Q: The target is a proteophosphoglycan from Gammaproteobacteria: MAEPLFQQLQKLQDEFQGYPPVSSWNPDLCGDMDMIIKADGHWIHEGTEIERQPLVKLFASILKKEGEDYFLITPVEKWRIVVEDVPFLITQAAREEDGDCAQILLTTNTGDVLPLDKMHPLLLKPYGEPSQPIPYIEVRDGLEGRMSRDVYYQLIDWAEPRQPSEPPAKLCQLWLKSNGEEFLLGQY

The starting minibinder is: MNERQRELYIFFIEAAISYFKSGKEPSEETINKVLKLFPPSKRKRLRRKIKRLFRELRRELKR

In silico complex, binder last:
């Protein structure tokens, strides 16, 4: 839990239903900020990890992606930062119902909760060396998240295997149902 | 969220970015401007919360 001194900031963050209106802000670029979002979800400022979760959540709420670049943005300032892979890590998954009625909720390392649905789709994209497809989820406005190991195994448990009937049917597929949609989780 | 709460959140964001970028904390004048959006009965308590937050930021960034 957040310490008492940050509880007021967290209350303000929670009242935004996720995000401030970042898409409506278009200030000029001010420059670069020495901030790195690591693939594991840690935020590094000038070589030192930001350890207070409310600060990480605050900065994550003003992320904006433009093309291949990432920015922290306010109504009057825009600073380029570095993101190693994607800015969010999915650290929790929950499922209500099952089968065709399943509703999966995902929680990011910054505390955002989003449904797996048409507006937050899961897509396989190449990662690593050697390159292998892994699942990414749309969090908002082109900003994506990747699954933690524990979440990935949980999603596999909920997925249904399918063997393609058409050539070339070399790989089995794992399909995940949520909110009336189906998502390809992986191939093996 | 009402407009006053939105302006306070934006104030915190911009002040945090300025501090992370250049080490500058908000001036008393800047704090007073945002406090004028709130009823006078709430300003003293809110000012203390703002100053306490920046004391915590200073401790975290020195680590």
């Amino acid at each position: 839990m957040a310490e008492p001194l940050f509880q007021q900031l967290q209350k303000l963050q929670d009242e935004f239903q996720g995000y401030p209106p970042v898409s409506s802000w278009n200030p000029d670029l001010c420059g670069d900020m020495d901030m790195i979002i690591k693939a594991d979800g840690h935020w590094i400022h000038e070589g030192t990890e930001i350890e207070r979760q409310p600060l990480v959540k605050l900065f994550a709420s003003i992320l904006k992606k433009e093309g291949e670049d990432y920015f922290l943005i306010t109504p009057v300032e825009k600073w380029r930062i570095v993101v190693e892979d994607v800015p969010f890590l999915i650290t929790q998954a929950a499922r209500e119902e099952d089968g065709d009625c399943a509703q999966i909720l995902l929680t990011t390392n910054t505390g955002d909760v989003l449904p797996l649905d048409k507006m937050h789709p899961l897509l396989l994209k190449p990662y690593g060396e050697p390159s292998q497809p892994i699942p990414y989820i749309e969090v908002r406005d082109g900003l994506e998240g990747r699954m933690s190991r524990d979440v990935y195994y949980q999603l596999i448990d909920w997925a249904e295997p399918r063997q393609p009937s058409e050539p070339p049917a070399k790989l089995c597929q794992l399909w995940l149902k949520s909110n009336g949609e189906e998502f390809l989780l992986g191939q093996y | 969220m009402n407009e006053r709460q939105r302006e306070l959140y934006i104030f915190f964001i911009e002040a945090a970015i300025s501090y992370f970028k250049s080490g500058k904390e908000p001036s008393e004048e800047t704090i007073n401007k945002v406090l004028k959006l709130f009823p006078p009965s709430k300003r003293k308590r809110l000012r203390r919360k703002i100053k306490r937050l920046f004391r915590e930021l200073r401790r975290e960034l020195k680590r």

A: All structures and binding outcomes here are computed predictions, not measurements.

Q: What does M1I+E56I do, at the binder's N-terminus and in helix 3?

A: It is predicted to be harmless, with no gain either, so the starting design remains the baseline. Ile1 keeps the target's Phe16 but loses Leu12 and Glu15. Ile56 removes a like-charge pairing with target Glu3 but gives up a salt bridge to target Arg52, effects that may cancel.

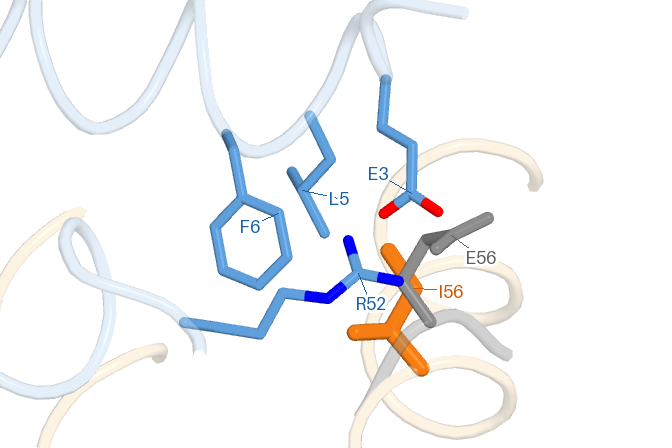
E56I, with the old side chain gray, the new one orange, and target Glu3, Phe6 and Arg52 blue. Throughout, dashed lines are the polar contacts of just the one model drawn; some don't hold up in repeat predictions, and the text doesn't count them.

Q: What about F20L+K21F in helix 1?

A: This variant is predicted to diminish binding. Leu20 retains the target's Met33, His45 and Phe59 but no longer reaches Met35, Ile50 or Leu55, suggesting it underfills a hydrophobic patch. Phe21 loses lysine's hydrogen bond to the target's Asp32 backbone. Either substitution could be responsible.

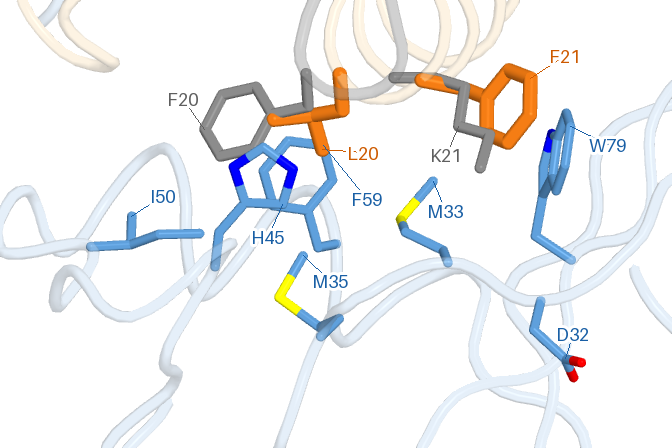
F20L+K21F among target Asp32, Met35, His45, Ile50 and Phe59.

Q: And M1L+R52K?

A: Predicted binding is about unchanged. Leu1 keeps only the target's Phe16, and the binder's Lys52 loses arginine's contact with target Leu5. The lost contacts appear dispensable.

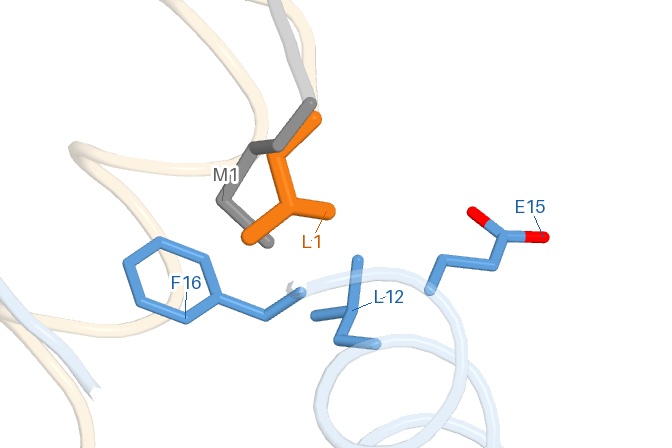
M1L beside target Leu12, Glu15 and Phe16.

Q: How does K49R+R52H, in helix 3, fare?

A: It is predicted to be harmless. Binder position 49 trades the target's Gln8 for Leu5, while His52 stays against that leucine. The salt bridge from binder Glu60 to target Arg52 disappears without evident cost.

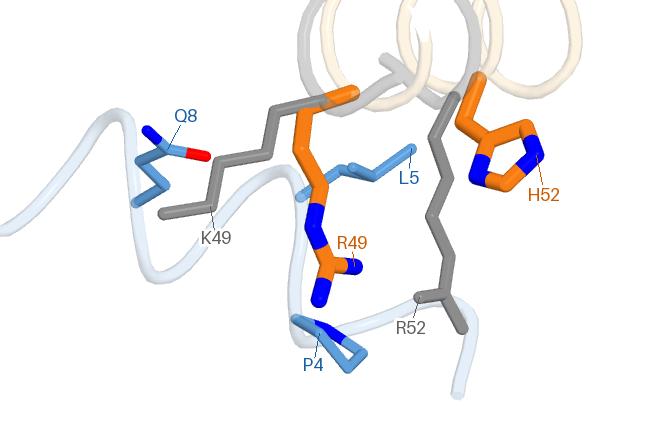
K49R+R52H near target Pro4, Leu5 and Gln8.

Q: What happens with I10Y+I17V in helix 1?

A: This pair is predicted to boost binding and becomes the baseline. Ile10 touched the target's Trp25 and Pro75; Tyr10 meets Phe16, Pro20, Pro21 and Trp25, plausibly because an aromatic ring sits well against prolines and other aromatics. The smaller Val17 keeps target Phe59 and exchanges Ile62 for Thr74. Neither substitution can be credited alone.

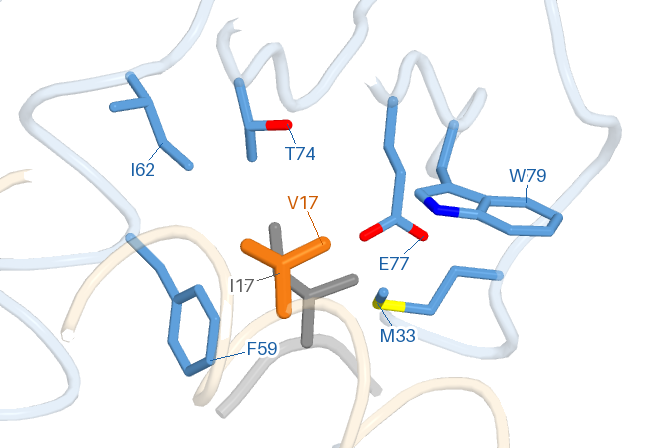
I17V among target Phe59, Ile62 and Thr74.

Q: And E56P+R63K, toward the C-terminus?

A: It is predicted to be harmful. Position 56 shifts from the target's Leu5 to Ala2, while the previously unengaged position 63 only grazes target Thr48. Proline lacks a backbone amide hydrogen and may distort helix 3.

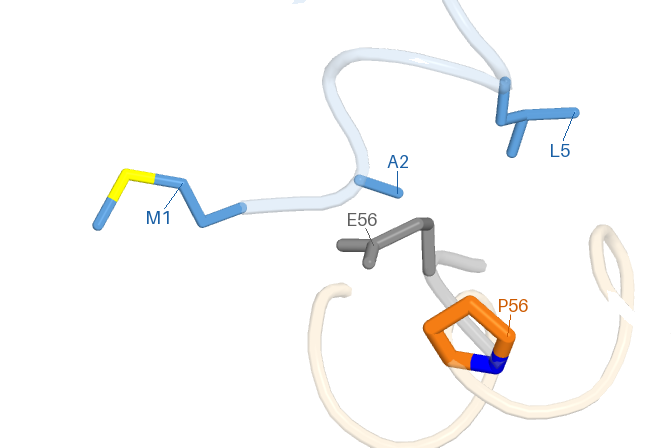
E56P near target Met1, Ala2 and Leu5.

Q: What does Y10M+I13F do in helix 1?

A: It is predicted to diminish binding sharply. The binder cannot be placed reliably, so its new contacts are unknown. Tyr10's ring is gone, and phenylalanine may crowd the space Ile13 occupied among the target's Pro20, Leu58 and Ile62.

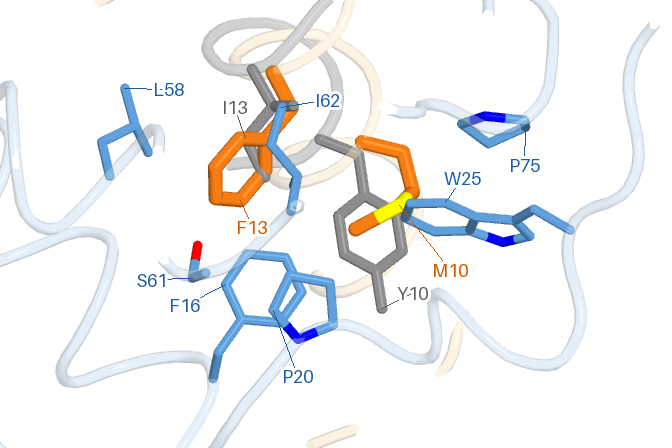
Y10M+I13F with target Pro20, Trp25, Leu58 and Ile62.

Q: How about Q5E+S22T, at opposite ends of that helix?

A: The pair is predicted to be harmless but is not kept. Glu5 replaces a hydrogen bond to target Glu15 with neighboring negative charges, apparently tolerated here. Neither serine nor threonine at position 22 steadily touches the target.

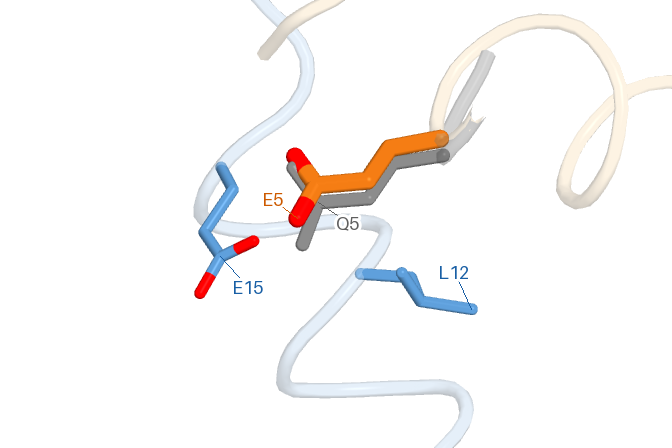
Q5E beside target Leu12 and Glu15.

Q: What comes of E14Q+T30V, in helices 1 and 2?

A: It is predicted to be helpful, and both substitutions join the baseline. Glu14 sat near the target's negatively charged Glu77; neutral Gln14 hydrogen-bonds to it while keeping the bond to target Thr74. Val30 adds a hydrophobic contact with target Val76 that threonine lacked. Both relieved repulsion and added packing could contribute.

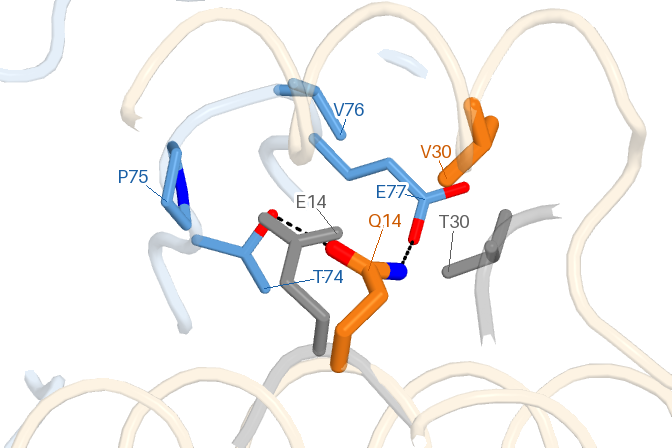
E14Q+T30V along target Thr74, Val76 and Glu77.

Q: And A16E+E56D, in helices 1 and 3?

A: This variant is predicted to be harmful. Ala16 touched the target's Phe59, and Glu16 also reaches Leu55 and Leu58, but burying a charge among nonpolar residues probably costs more than the contacts return. Asp56 stays against target Leu5.

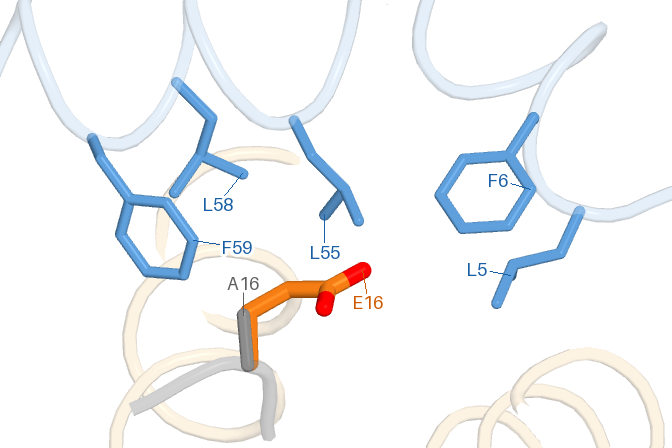
A16E facing target Leu55, Leu58 and Phe59.

Q: What about L8M+Q14N in helix 1?

A: Little change in binding is predicted, and the baseline stands. Met8 only brushes the target's Gln8 and Leu12, where leucine rested against Leu12. The shorter Asn14 loses the hydrogen bonds to target Thr74 and Glu77, suggesting they are not essential.

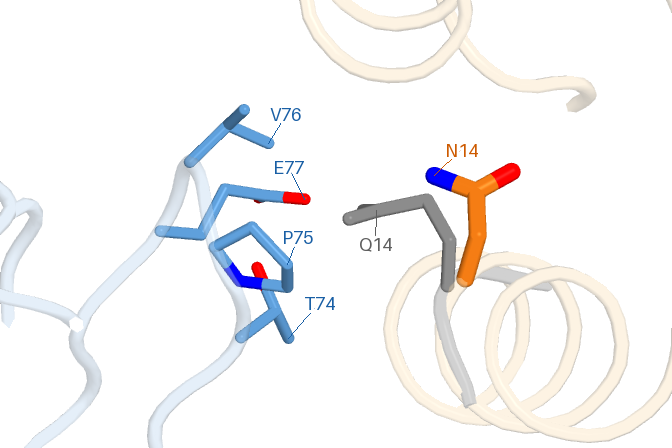
Q14N near target Thr74 and Glu77.

Q: How does V17P+L57Q fare?

A: It is predicted to be very harmful, leaving no trustworthy bound arrangement. Val17 lay against the target's Thr74, and Leu57 against its Leu5 and Phe6. Proline may disrupt helix 1, while glutamine makes a hydrophobic contact point on helix 3 polar.

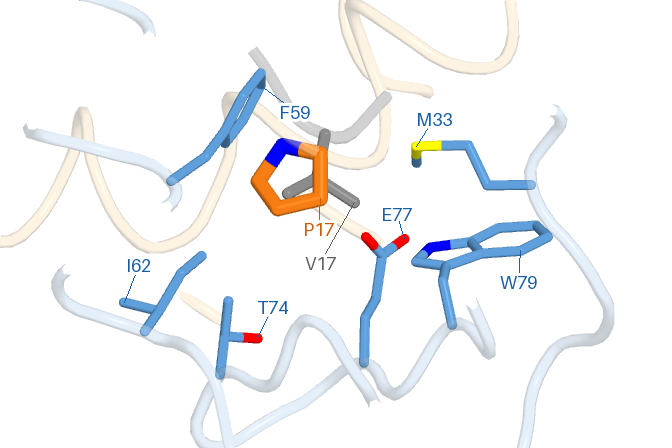
V17P with target Phe59, Ile62 and Thr74.

Q: And Y10H+A16L?

A: Binding is predicted to diminish. His10 keeps the target's Trp25 and adds Pro21, while Leu16 leaves target Phe59 for Leu55 and Leu58. The binder's Tyr9 also loses its hydrogen bond to target Ser61. Together with the Glu16 variant, this hints at limited room at position 16, though neither variant isolates it.

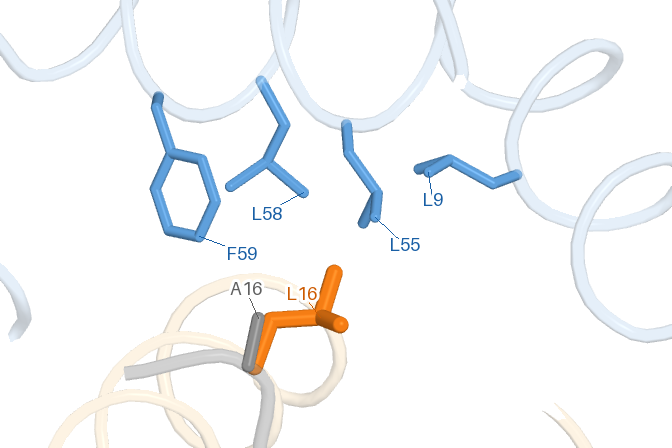
A16L facing target Leu55, Leu58 and Phe59.

Q: What does F12M+A15V do, midway along helix 1?

A: It is predicted to boost binding and becomes the baseline. Phe12 touched the target's Leu5, Leu9, Leu12 and Leu58, whereas Met12 keeps only Leu5. Position 15 makes no steady target contact before or after. Elsewhere, binder Leu8 gains target Gln8 and binder Glu60 gains target Phe6, but the contacts do not clearly explain the improvement.

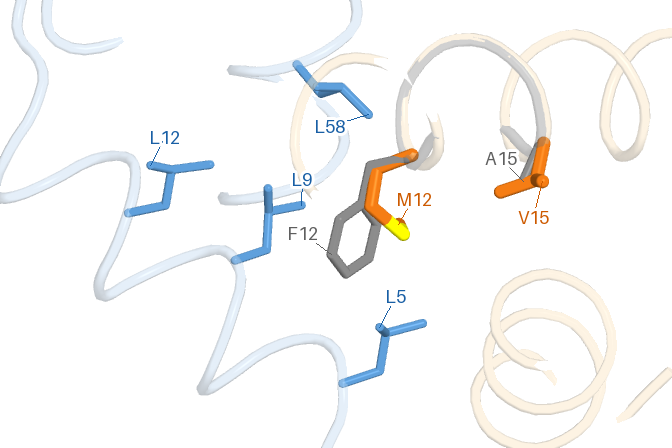
F12M+A15V near target Leu5, Leu9, Leu12 and Leu58.

Q: What about L8I+M12E?

A: It is predicted to diminish binding greatly. Ile8 keeps the target's Leu12 but loses Gln8. Glu12 still touches target Leu5, and the likely problem is its charge beside a leucine-rich surface.

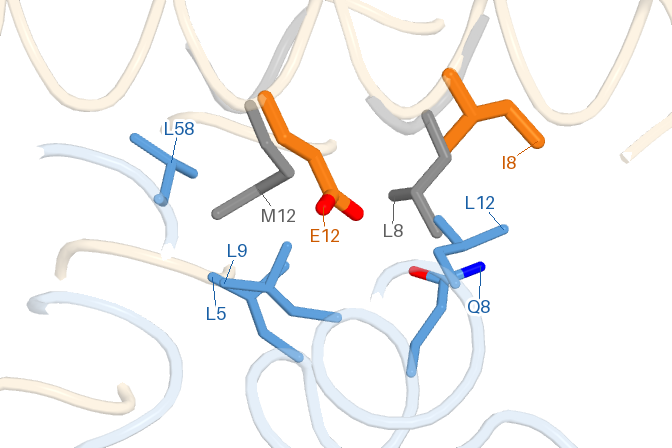
L8I+M12E beside target Leu5, Gln8 and Leu12.

Q: And L8I+L57I?

A: This is predicted to be harmful, though less severely. Ile8 again loses the target's Gln8, and Ile57 keeps target Leu5 but loses Phe6. Isoleucine branches near the backbone and may fit these helical sites less well. Since both variants share L8I, the previous, larger drop points toward M12E.

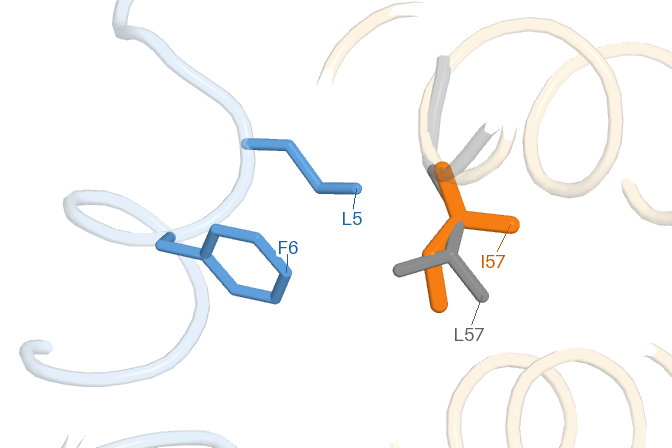
L57I beside target Leu5 and Phe6.

Q: What happens with Y10P+Q14K?

A: The pair is predicted to be strongly harmful. Pro10 loses tyrosine's contact with target Trp25 and may kink helix 1. Lys14 forms a salt bridge to target Glu77 in place of glutamine's hydrogen bonds, but any benefit is outweighed.

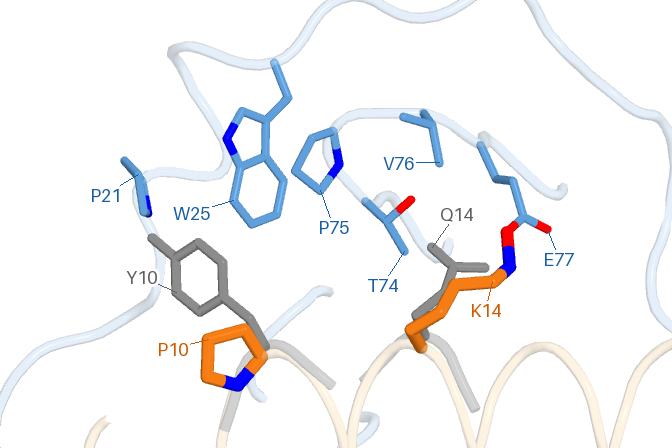
Y10P+Q14K near target Trp25, Thr74 and Glu77.

Q: How does K21R+K33V fare, in helices 1 and 2?

A: It is predicted to be harmless, and the baseline stays. Arg21 preserves the hydrogen bond to the target's Asp32 backbone and the contact with Trp79, adding Met33. The binder's Val33 touches target Val76, as lysine did.

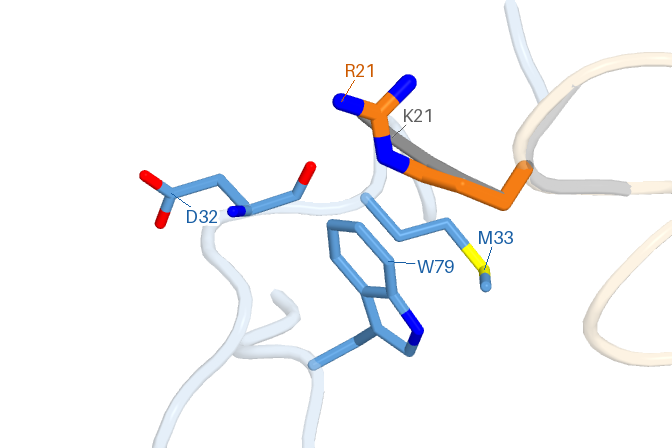
K21R beside target Asp32, Met33 and Trp79.

Q: Which design is best overall?

A: The one carrying I10Y+F12M+E14Q+A15V+I17V+T30V, which has a confidently modelled interface and is predicted to bind far better than the start: MNERQRELYYFMIQVAVSYFKSGKEPSEEVINKVLKLFPPSKRKRLRRKIKRLFRELRRELKR

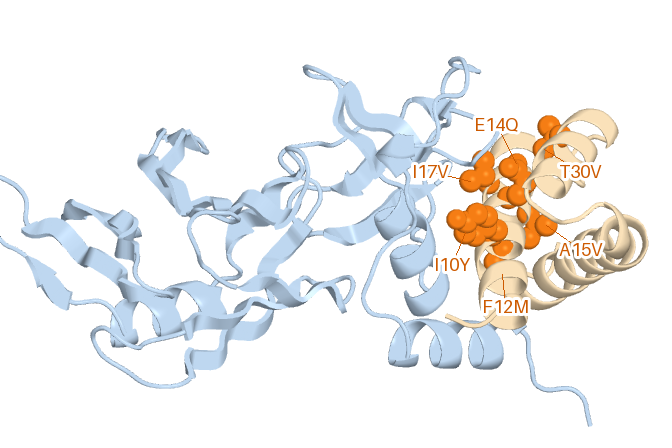
The final complex, with the target pale blue, the binder pale orange and the substituted side chains as orange spheres.

Q: What does this target want from a binder?

A: The predictions favor a largely hydrophobic face on helix 1. Aromatics appear to suit binder position 10, against the target's Trp25, and position 20, against its His45, Ile50, Leu55 and Phe59. Between them, the favored design has methionine at 12, isoleucine at 13, alanine at 16 and valine at 17. Binder Tyr9, never varied, packs broadly and hydrogen-bonds to target Ser61.

Among polar sites, the predictions favor a neutral amide at 14, near target Glu77, and lysine or arginine at 21, reaching the target's Asp32 backbone. Helix 2 covers target Pro75 and Val76, while helix 3 sets Leu57 against target Leu5 and Phe6.

They disfavor prolines within the helices, negative charge at 12 or 16, and extra bulk at 13 or 16. Because every variant pairs two substitutions, these preferences for individual positions remain inferences.